The binder covers a largely helical surface of an FCD domain-containing protein from Alphaproteobacteria, where nonpolar side chains lie among charged ones. All structures and binding outcomes here are computed, and none were measured.

Target sequence: MMHDDAIGLLLQAGQPAAGTQVSAVQFAPVDRSTLQNQIYDQLRDAVMGGMFRPGTPITIRAVAQALGTSPMPARSALQRLEIAGALVARGGKRTLVIPEMSQAEYQEMLDIGVLLEGYAAFRACSHITAEEAAIMRASCTGMAAAAEDYDRDCYVTENWTFHSTLYAASRQPTLMKFIEMRWLRIGPYVRQMMPDRESLIESMPIHWAVLDAIDRRDGEAARQAIVADLRDCAETLMPRLGPA

Starting binder, a 94-residue minibinder: EETEDERLYRLYKKQFENDWKEAKKFAKEVKNDTSITEEDKKELREVLALLAAYFARQYKNFKDRFGDFDDFDFDRFFDDFDDFFDDEDDDDDD

Predicted complex (target, then binder):
Amino acid sequence: MMHDDAIGLLLQAGQPAAGTQVSAVQFAPVDRSTLQNQIYDQLRDAVMGGMFRPGTPITIRAVAQALGTSPMPARSALQRLEIAGALVARGGKRTLVIPEMSQAEYQEMLDIGVLLEGYAAFRACSHITAEEAAIMRASCTGMAAAAEDYDRDCYVTENWTFHSTLYAASRQPTLMKFIEMRWLRIGPYVRQMMPDRESLIESMPIHWAVLDAIDRRDGEAARQAIVADLRDCAETLMPRLGPA
Amino acid sequence: EETEDERLYRLYKKQFENDWKEAKKFAKEVKNDTSITEEDKKELREVLALLAAYFARQYKNFKDRFGDFDDFDFDRFFDDFDDFFDDEDDDDDD
Repeated sequence: MMHDDAIGLLLQAGQPAAGTQVSAVQFAPVDRSTLQNQIYDQLRDAVMGGMFRPGTPITIRAVAQALGTSPMPARSALQRLEIAGALVARGGKRTLVIPEMSQAEYQEMLDIGVLLEGYAAFRACSHITAEEAAIMRASCTGMAAAAEDYDRDCYVTENWTFHSTLYAASRQPTLMKFIEMRWLRIGPYVRQMMPDRESLIESMPIHWAVLDAIDRRDGEAARQAIVADLRDCAETLMPRLGPA
Repeated sequence: EETEDERLYRLYKKQFENDWKEAKKFAKEVKNDTSITEEDKKELREVLALLAAYFARQYKNFKDRFGDFDDFDFDRFFDDFDDFFDDEDDDDDD
């Protein structure tokens, strides 16, 4: 194991049960698709949650070591991530990396997000449970504390929990799938959307506005707050991306 | 038992087919959603066109990797998508 491997540490930090205590309960009839799905889901969640930076190489060996599995299901999971657009081959097809985005590619993702995530927020207001709202409030509180401490790692993780809980409350799994397709591309960039402590702090009123809209069941207010959040992030990120 | 290439082909094709089926389902749900303005529905049509372009790129990558394992009908894929919002050809054959 490489001691300075941030990927391995992030994967363990993002997986509360590395499969040690619950593995025996999970081992009813086993096939490769079940294990590959579990690895895929964990890596996918890590990408959307911003645990990897753009350009980061992800190898079969590193994944197998981090998750305590053999190379074959790790290889299968990585190929699914490549198919999903979360990884691209660099230097031919030998190394899979978190893709980098141009300004034009990010503008495309922004246009999709404004409509789909705005719609999801609108619909979430009529369906969100008290438990989901409590998760969002706890995440927002964690983001505010992370902003005060300039803890971007914590902020990025709490940010995805906040947004994903909201969008899941739309009760449209197909919509959520397409939103996640977008977050596979933009999740690694959330740190760059918040380049300094002031950016983190300035982001908080919009997130509290989302919660206020949820508390009032005001779908249009929730939509507008999410759209404003996406556009503010774009104003910060766009100048930092390459023009191609 | 299937080879690794045959298994990956099957998974990749299944993902493309499921994603397209889900995109059509979502488009129909949006079309029927009375809580969305007609202007928002027009904008969602443009987003669905962007998603179709994304799926076309994924299909090209799939064919570049695996070759022509079958004759997936790409023209039908896009014709089905365009017909979802066409007033004259609103067909419920899904």

Each mutant is made from the best design so far, initially the starting binder, and compared with it.

Q: Binder Leu8 rests on target Gln79, Glu29 grazes target Gln172, and Val47 packs against target Ile112, Leu115 and Leu116. What does L8Q/E29T/V47Y do to predicted affinity?

A: It lowers it, and the mutant is dropped. No reliable bound arrangement emerges, so contacts cannot explain the loss. Tyrosine may be too bulky for position 47, but its effect is not isolated.

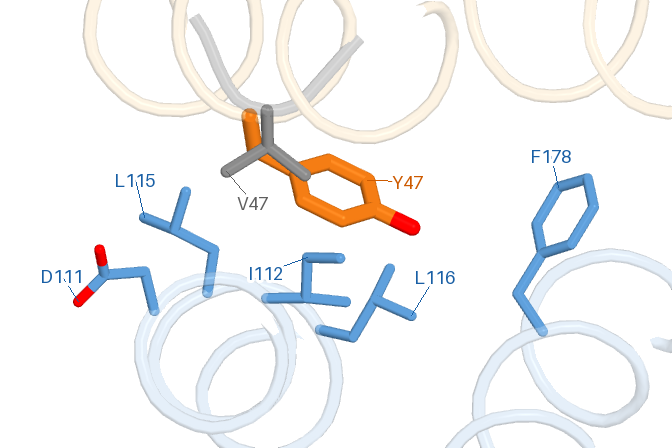
V47Y near target Ile112, Leu115 and Leu116, with the old side chain gray, the new one orange and target residues blue. Here and below, any dashes link polar atoms that lie close in one sampled model; the text follows the consensus of the predictions, so the two can differ.

Q: Describe the change in predicted affinity from V47A alone, at the same second-helix position facing target Ile112, Leu115 and Leu116.

A: Predicted affinity rises, and V47A is kept. Ala47 touches only the leucines, while binder Glu46, Leu50 and Leu11 gain packing on target Leu115, Asp111 and Ile83, respectively. Some contacts elsewhere disappear, but the smaller side chain probably lets the helix settle closer.

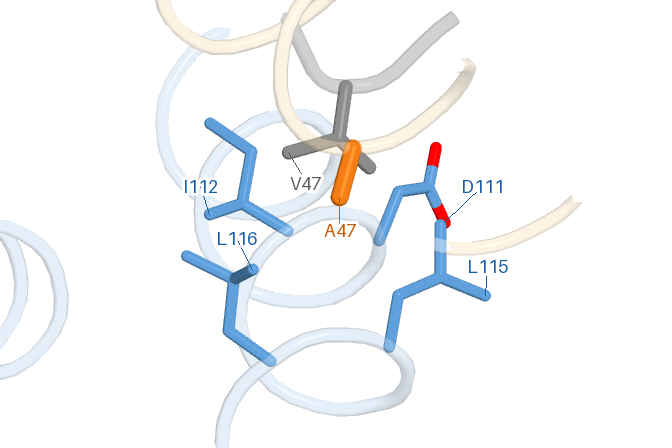
V47A beside target Asp111, Ile112, Leu115 and Leu116.

Q: Binder Arg7 hydrogen-bonds to target Gln79, and Arg57 forms a salt bridge with target Glu108. Imagine a version differing only by R7K/R57Q. How would its predicted affinity compare?

A: It would be lower, so neither substitution stays. Both new side chains lack a lasting target contact, and either loss could be responsible.

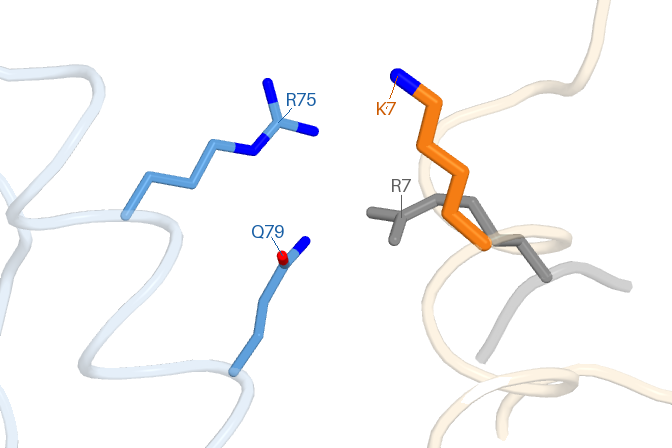
R7K near target Arg75 and Gln79.

Q: Binder Tyr12 lies against target Ile83, and Arg65 pairs with target Glu82. What does Y12Q/R65Q do to predicted affinity?

A: Nothing meaningful, and the mutant is set aside. Gln12 still covers Ile83, suggesting that a ring is unnecessary there. Gln65 only brushes target Arg94, though new packing of binder Glu22 and Phe26 on target Phe178 may offset the lost salt bridge.

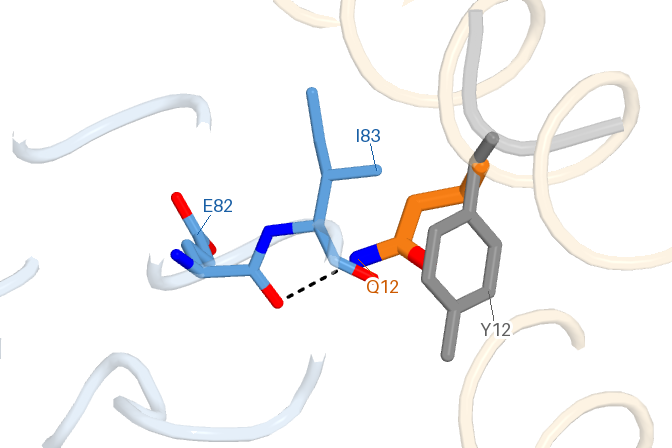
Y12Q near target Glu82 and Ile83.

Q: Binder Leu44 touches target Tyr119, while Tyr54 packs against target Met109 and hydrogen-bonds to target Arg185. Describe the predicted effect of L44Y/Y54L.

A: Predicted affinity falls sharply, and both are discarded. Tyr44 adds contacts with target Leu115 and Arg223. Leu54 keeps Met109 but cannot hydrogen-bond to Arg185, and binder Gln15, Glu46 and Leu51 lose packing. Either the missing hydroxyl at 54 or the bulk at 44 could unsettle the interface.

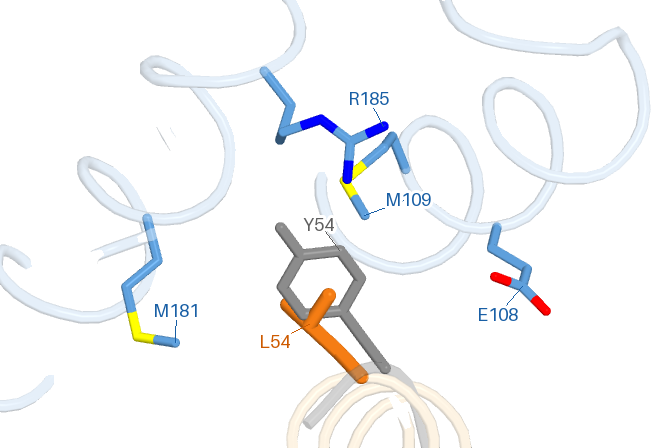
Y54L among target Glu108, Met109, Met181 and Arg185.

Q: Binder Leu44 and Leu48 rest on target Tyr119 and Phe178, respectively. How would a version with L44M/L48Q compare in predicted affinity?

A: It would be comparable, and is not adopted. Flexible Met44 reaches target Leu115 as well as Tyr119. Gln48 leaves Phe178, but binder Phe26 gains contact with that ring, perhaps compensating.

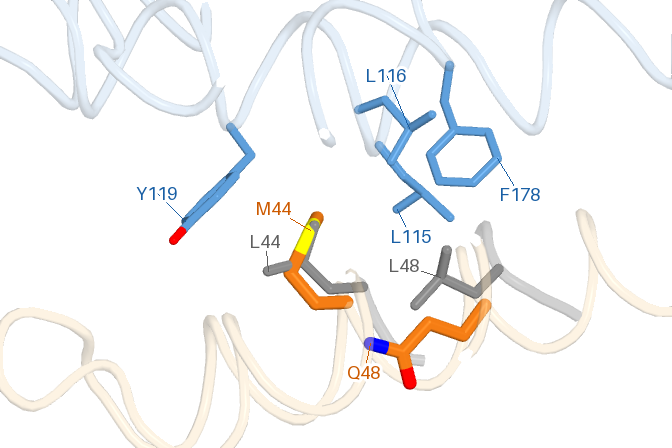
L44M/L48Q near target Leu115, Leu116, Tyr119 and Phe178.

Q: Binder Tyr12 covers target Ile83, and Tyr54 engages target Met109 and Arg185. What does Y12L/Y54E do to predicted affinity?

A: It lowers it greatly, so the mutant is dropped. Leu12 retains Ile83 and adds target Arg80, but Glu54 finds no stable partner, and the packing gained with V47A disappears. Tyr54 is the likelier loss, since glutamate cannot supply its ring and both mutants replacing it fare poorly, though neither isolates it.

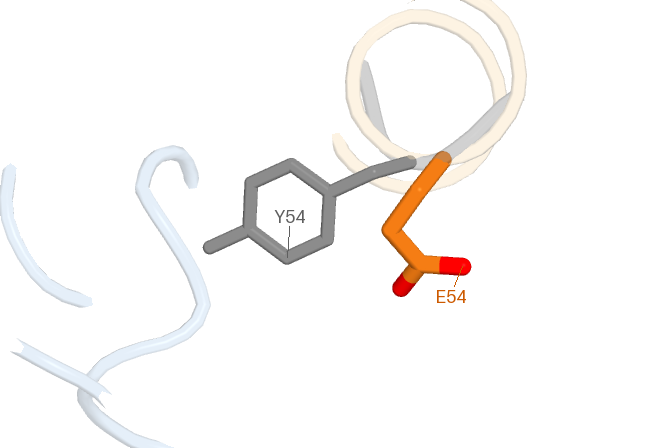
Y54E, with the old binder laid onto the new pose and no target residue close enough to draw.

Q: Binder Ser35, in the loop, grazes target Arg123, Glu43 lies on target Leu115, and Ala49 has no regular target contact. Describe the predicted effect of S35T/E43Q/A49K.

A: Predicted affinity rises, and all three carry forward. Thr35 hydrogen-bonds to Arg123, Gln43 stays on Leu115, and Lys49 makes no lasting contact. The new bond may help, as may a neutral side chain against leucine, but their contributions cannot be separated.

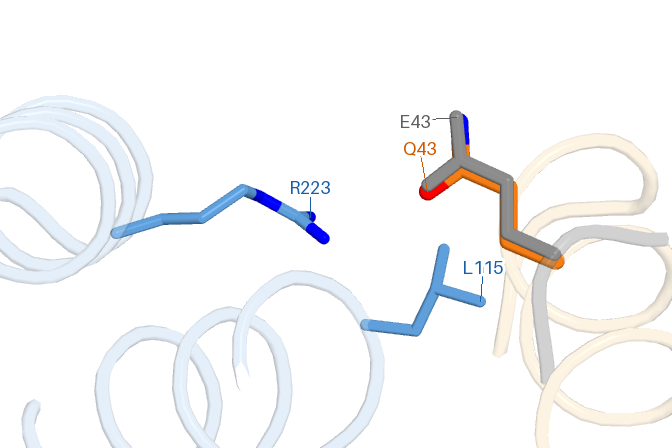
E43Q near target Leu115 and Arg223.

Q: Binder Tyr12 sits on target Ile83, and loop residue Ile36 on target Tyr119. How would a version with Y12K/I36L compare in predicted affinity?

A: It would be higher, and becomes the best design so far. Lys12 packs on Ile83 and hydrogen-bonds to its backbone, Leu36 keeps Tyr119, and binder Asp19 gains a salt bridge with target Lys177. Lysine's nonpolar stem and charged tip plausibly suit this site, although I36L may share the credit.

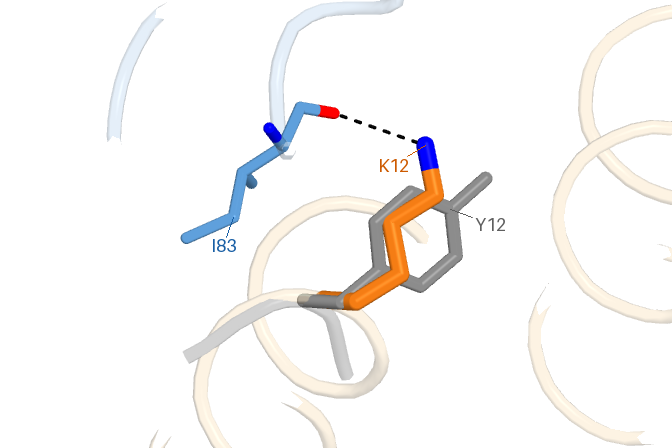
Y12K beside target Ile83.

Q: Binder Asp19 pairs with target Lys177, and Phe55 packs against target Phe178 and Met181. What does D19T/F55E do to predicted affinity?

A: It leaves it about level, and neither is kept. Both new side chains touch Met181, which may make up for the lost salt bridge and aromatic contact.

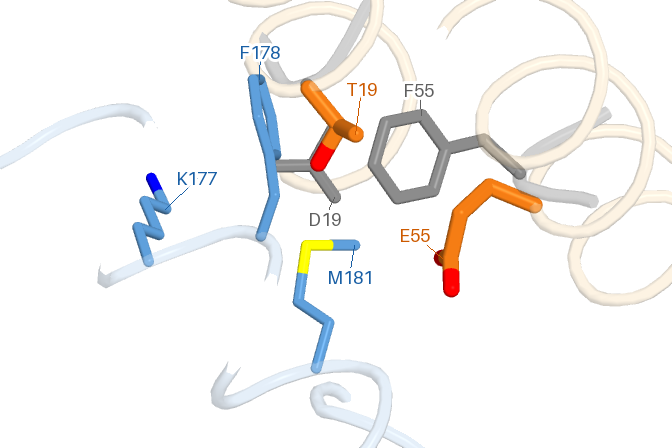
D19T/F55E near target Lys177, Phe178 and Met181.

Q: Binder Gln58 only skims target Arg185. Describe the change in predicted affinity from Q58S.

A: Predicted affinity holds steady, and Gln58 stays. The shorter serine makes no consistent contact, so the original touch probably contributes little.

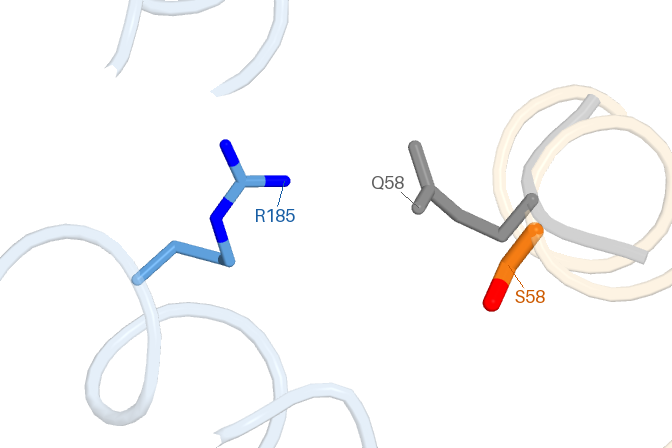
Q58S near target Arg185.

Q: Binder Arg57 forms a salt bridge with target Glu108. How would a version differing only by R57Q compare in predicted affinity?

A: It would be roughly unchanged, and Arg57 is retained. The bridge disappears, as does binder Phe55's contact with target Phe178, so both seem dispensable. This points toward R7K in the earlier R7K/R57Q loss, although the surrounding design has since changed.

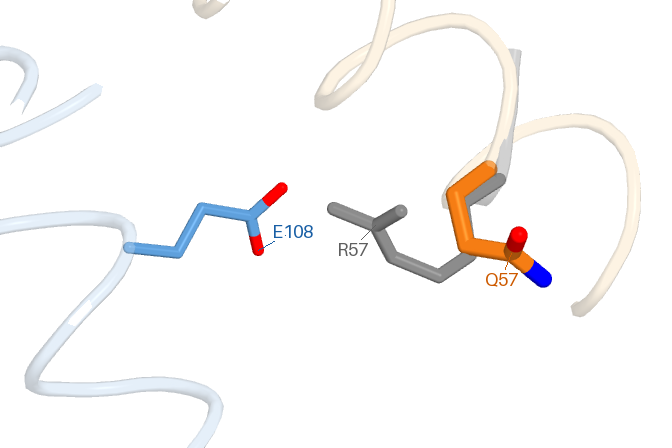
R57Q near target Glu108.

Q: Binder Gln15 touches target Ile83, Glu22 packs and forms a salt bridge with target Lys177, and Leu48 meets target Phe178. What does Q15M/E22K/L48K do to predicted affinity?

A: It lowers it steeply, and the mutant is discarded. Met15 adds target Ala84, but Lys22 merely brushes target Thr174 and Lys48 leaves Phe178. Binder Asp19 also loses Lys177, and Tyr54 its bond to target Arg185. Repulsion between Lys22 and Lys177 is a plausible cause, as is placing a charge near Phe178.

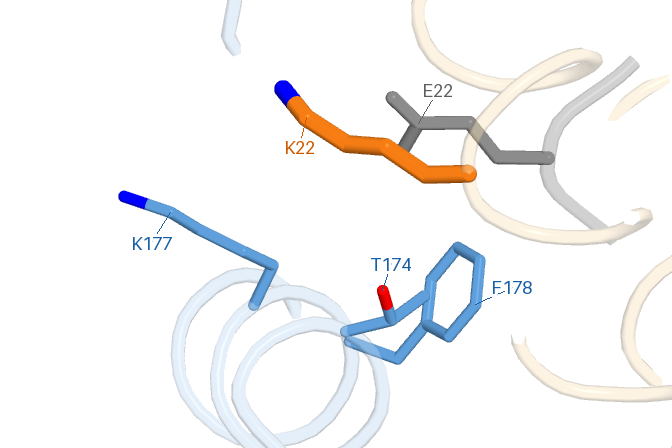
E22K near target Thr174, Lys177 and Phe178.

Q: Binder Phe55 lies against target Phe178 and Met181. Describe the predicted effect of F55E alone.

A: Predicted affinity barely moves, and Phe55 stays. Glu55 keeps only Met181, and binder Tyr54 loses its packing on target Glu108. The ring at 55 appears optional, perhaps because other binder residues also cover Phe178.

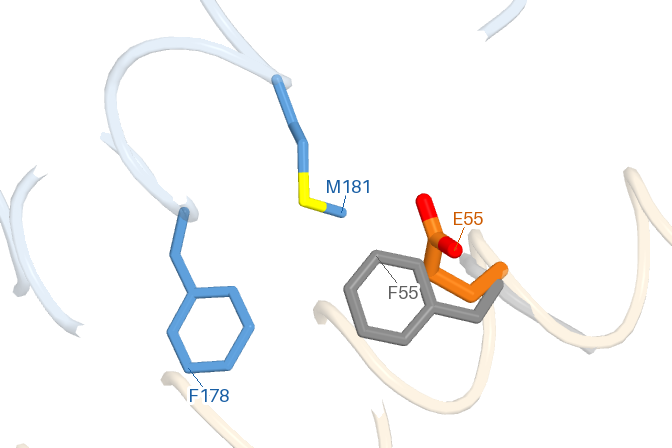
F55E beside target Phe178 and Met181.

Q: Binder Leu8 packs against target Gln79 and Ile83, Glu46 lies on target Leu115, and Arg65 pairs with target Glu82. How would a version with L8K/E46Q/R65K compare in predicted affinity?

A: It would be similar, and is not adopted. Lys8 takes over the Glu82 salt bridge, Lys65 hydrogen-bonds to the backbone of target Ala89, and Gln46 stays on Leu115. Binder Phe62 gains Ile83, so the exchanges probably balance.

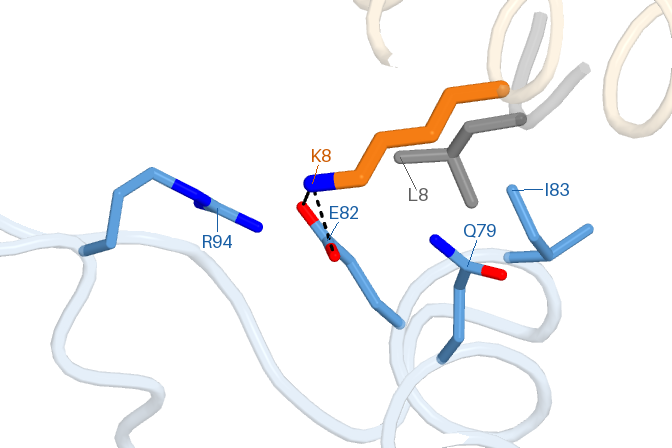
L8K among target Gln79, Glu82, Ile83 and Arg94.

The best design overall carries Y12K/S35T/I36L/E43Q/V47A/A49K. It is predicted to bind far better than the starting binder, with a confidently modelled interface.

Final sequence: EETEDERLYRLKKKQFENDWKEAKKFAKEVKNDTTLTEEDKKQLREALKLLAAYFARQYKNFKDRFGDFDDFDFDRFFDDFDDFFDDEDDDDDD

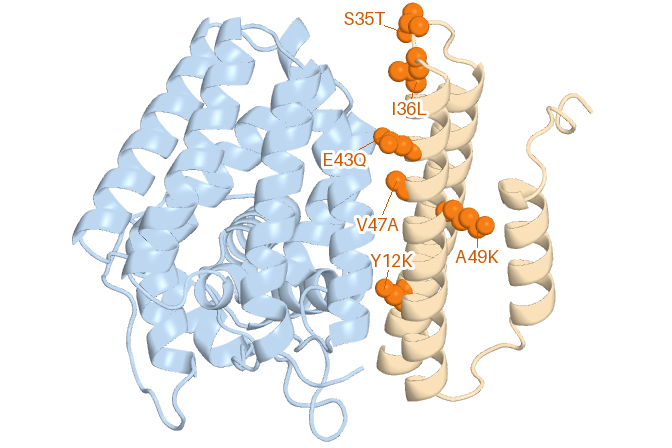
The final complex, with the target pale blue, the binder pale orange and side chains that differ from the start as orange spheres.

The predictions favor close nonpolar packing on target Ile112, Leu115, Leu116, Tyr119 and Phe178, supplied by binder Phe26, Leu36, Leu44, Leu50 and Leu51 around a small residue at 47. Alanine there is the only gain traced to a single substitution. They also favor keeping binder Tyr54, whose ring packs on target Met109 and which hydrogen-bonds to target Arg185.

On evidence from combined substitutions, the binder's first helix does best with Arg7 toward target Gln79, a long hydrogen-bond donor at 12 over target Ile83, and an acid at 22 facing target Lys177. The preferred design also has neutral glutamine at 43 against target Leu115. Binder positions 55, 57 and 58 tolerate the changes tried, as does 65 in combination. The predictions caution against bulk at 47, replacing Tyr54, and lysine at 22 or 48, although each was tried only alongside other substitutions.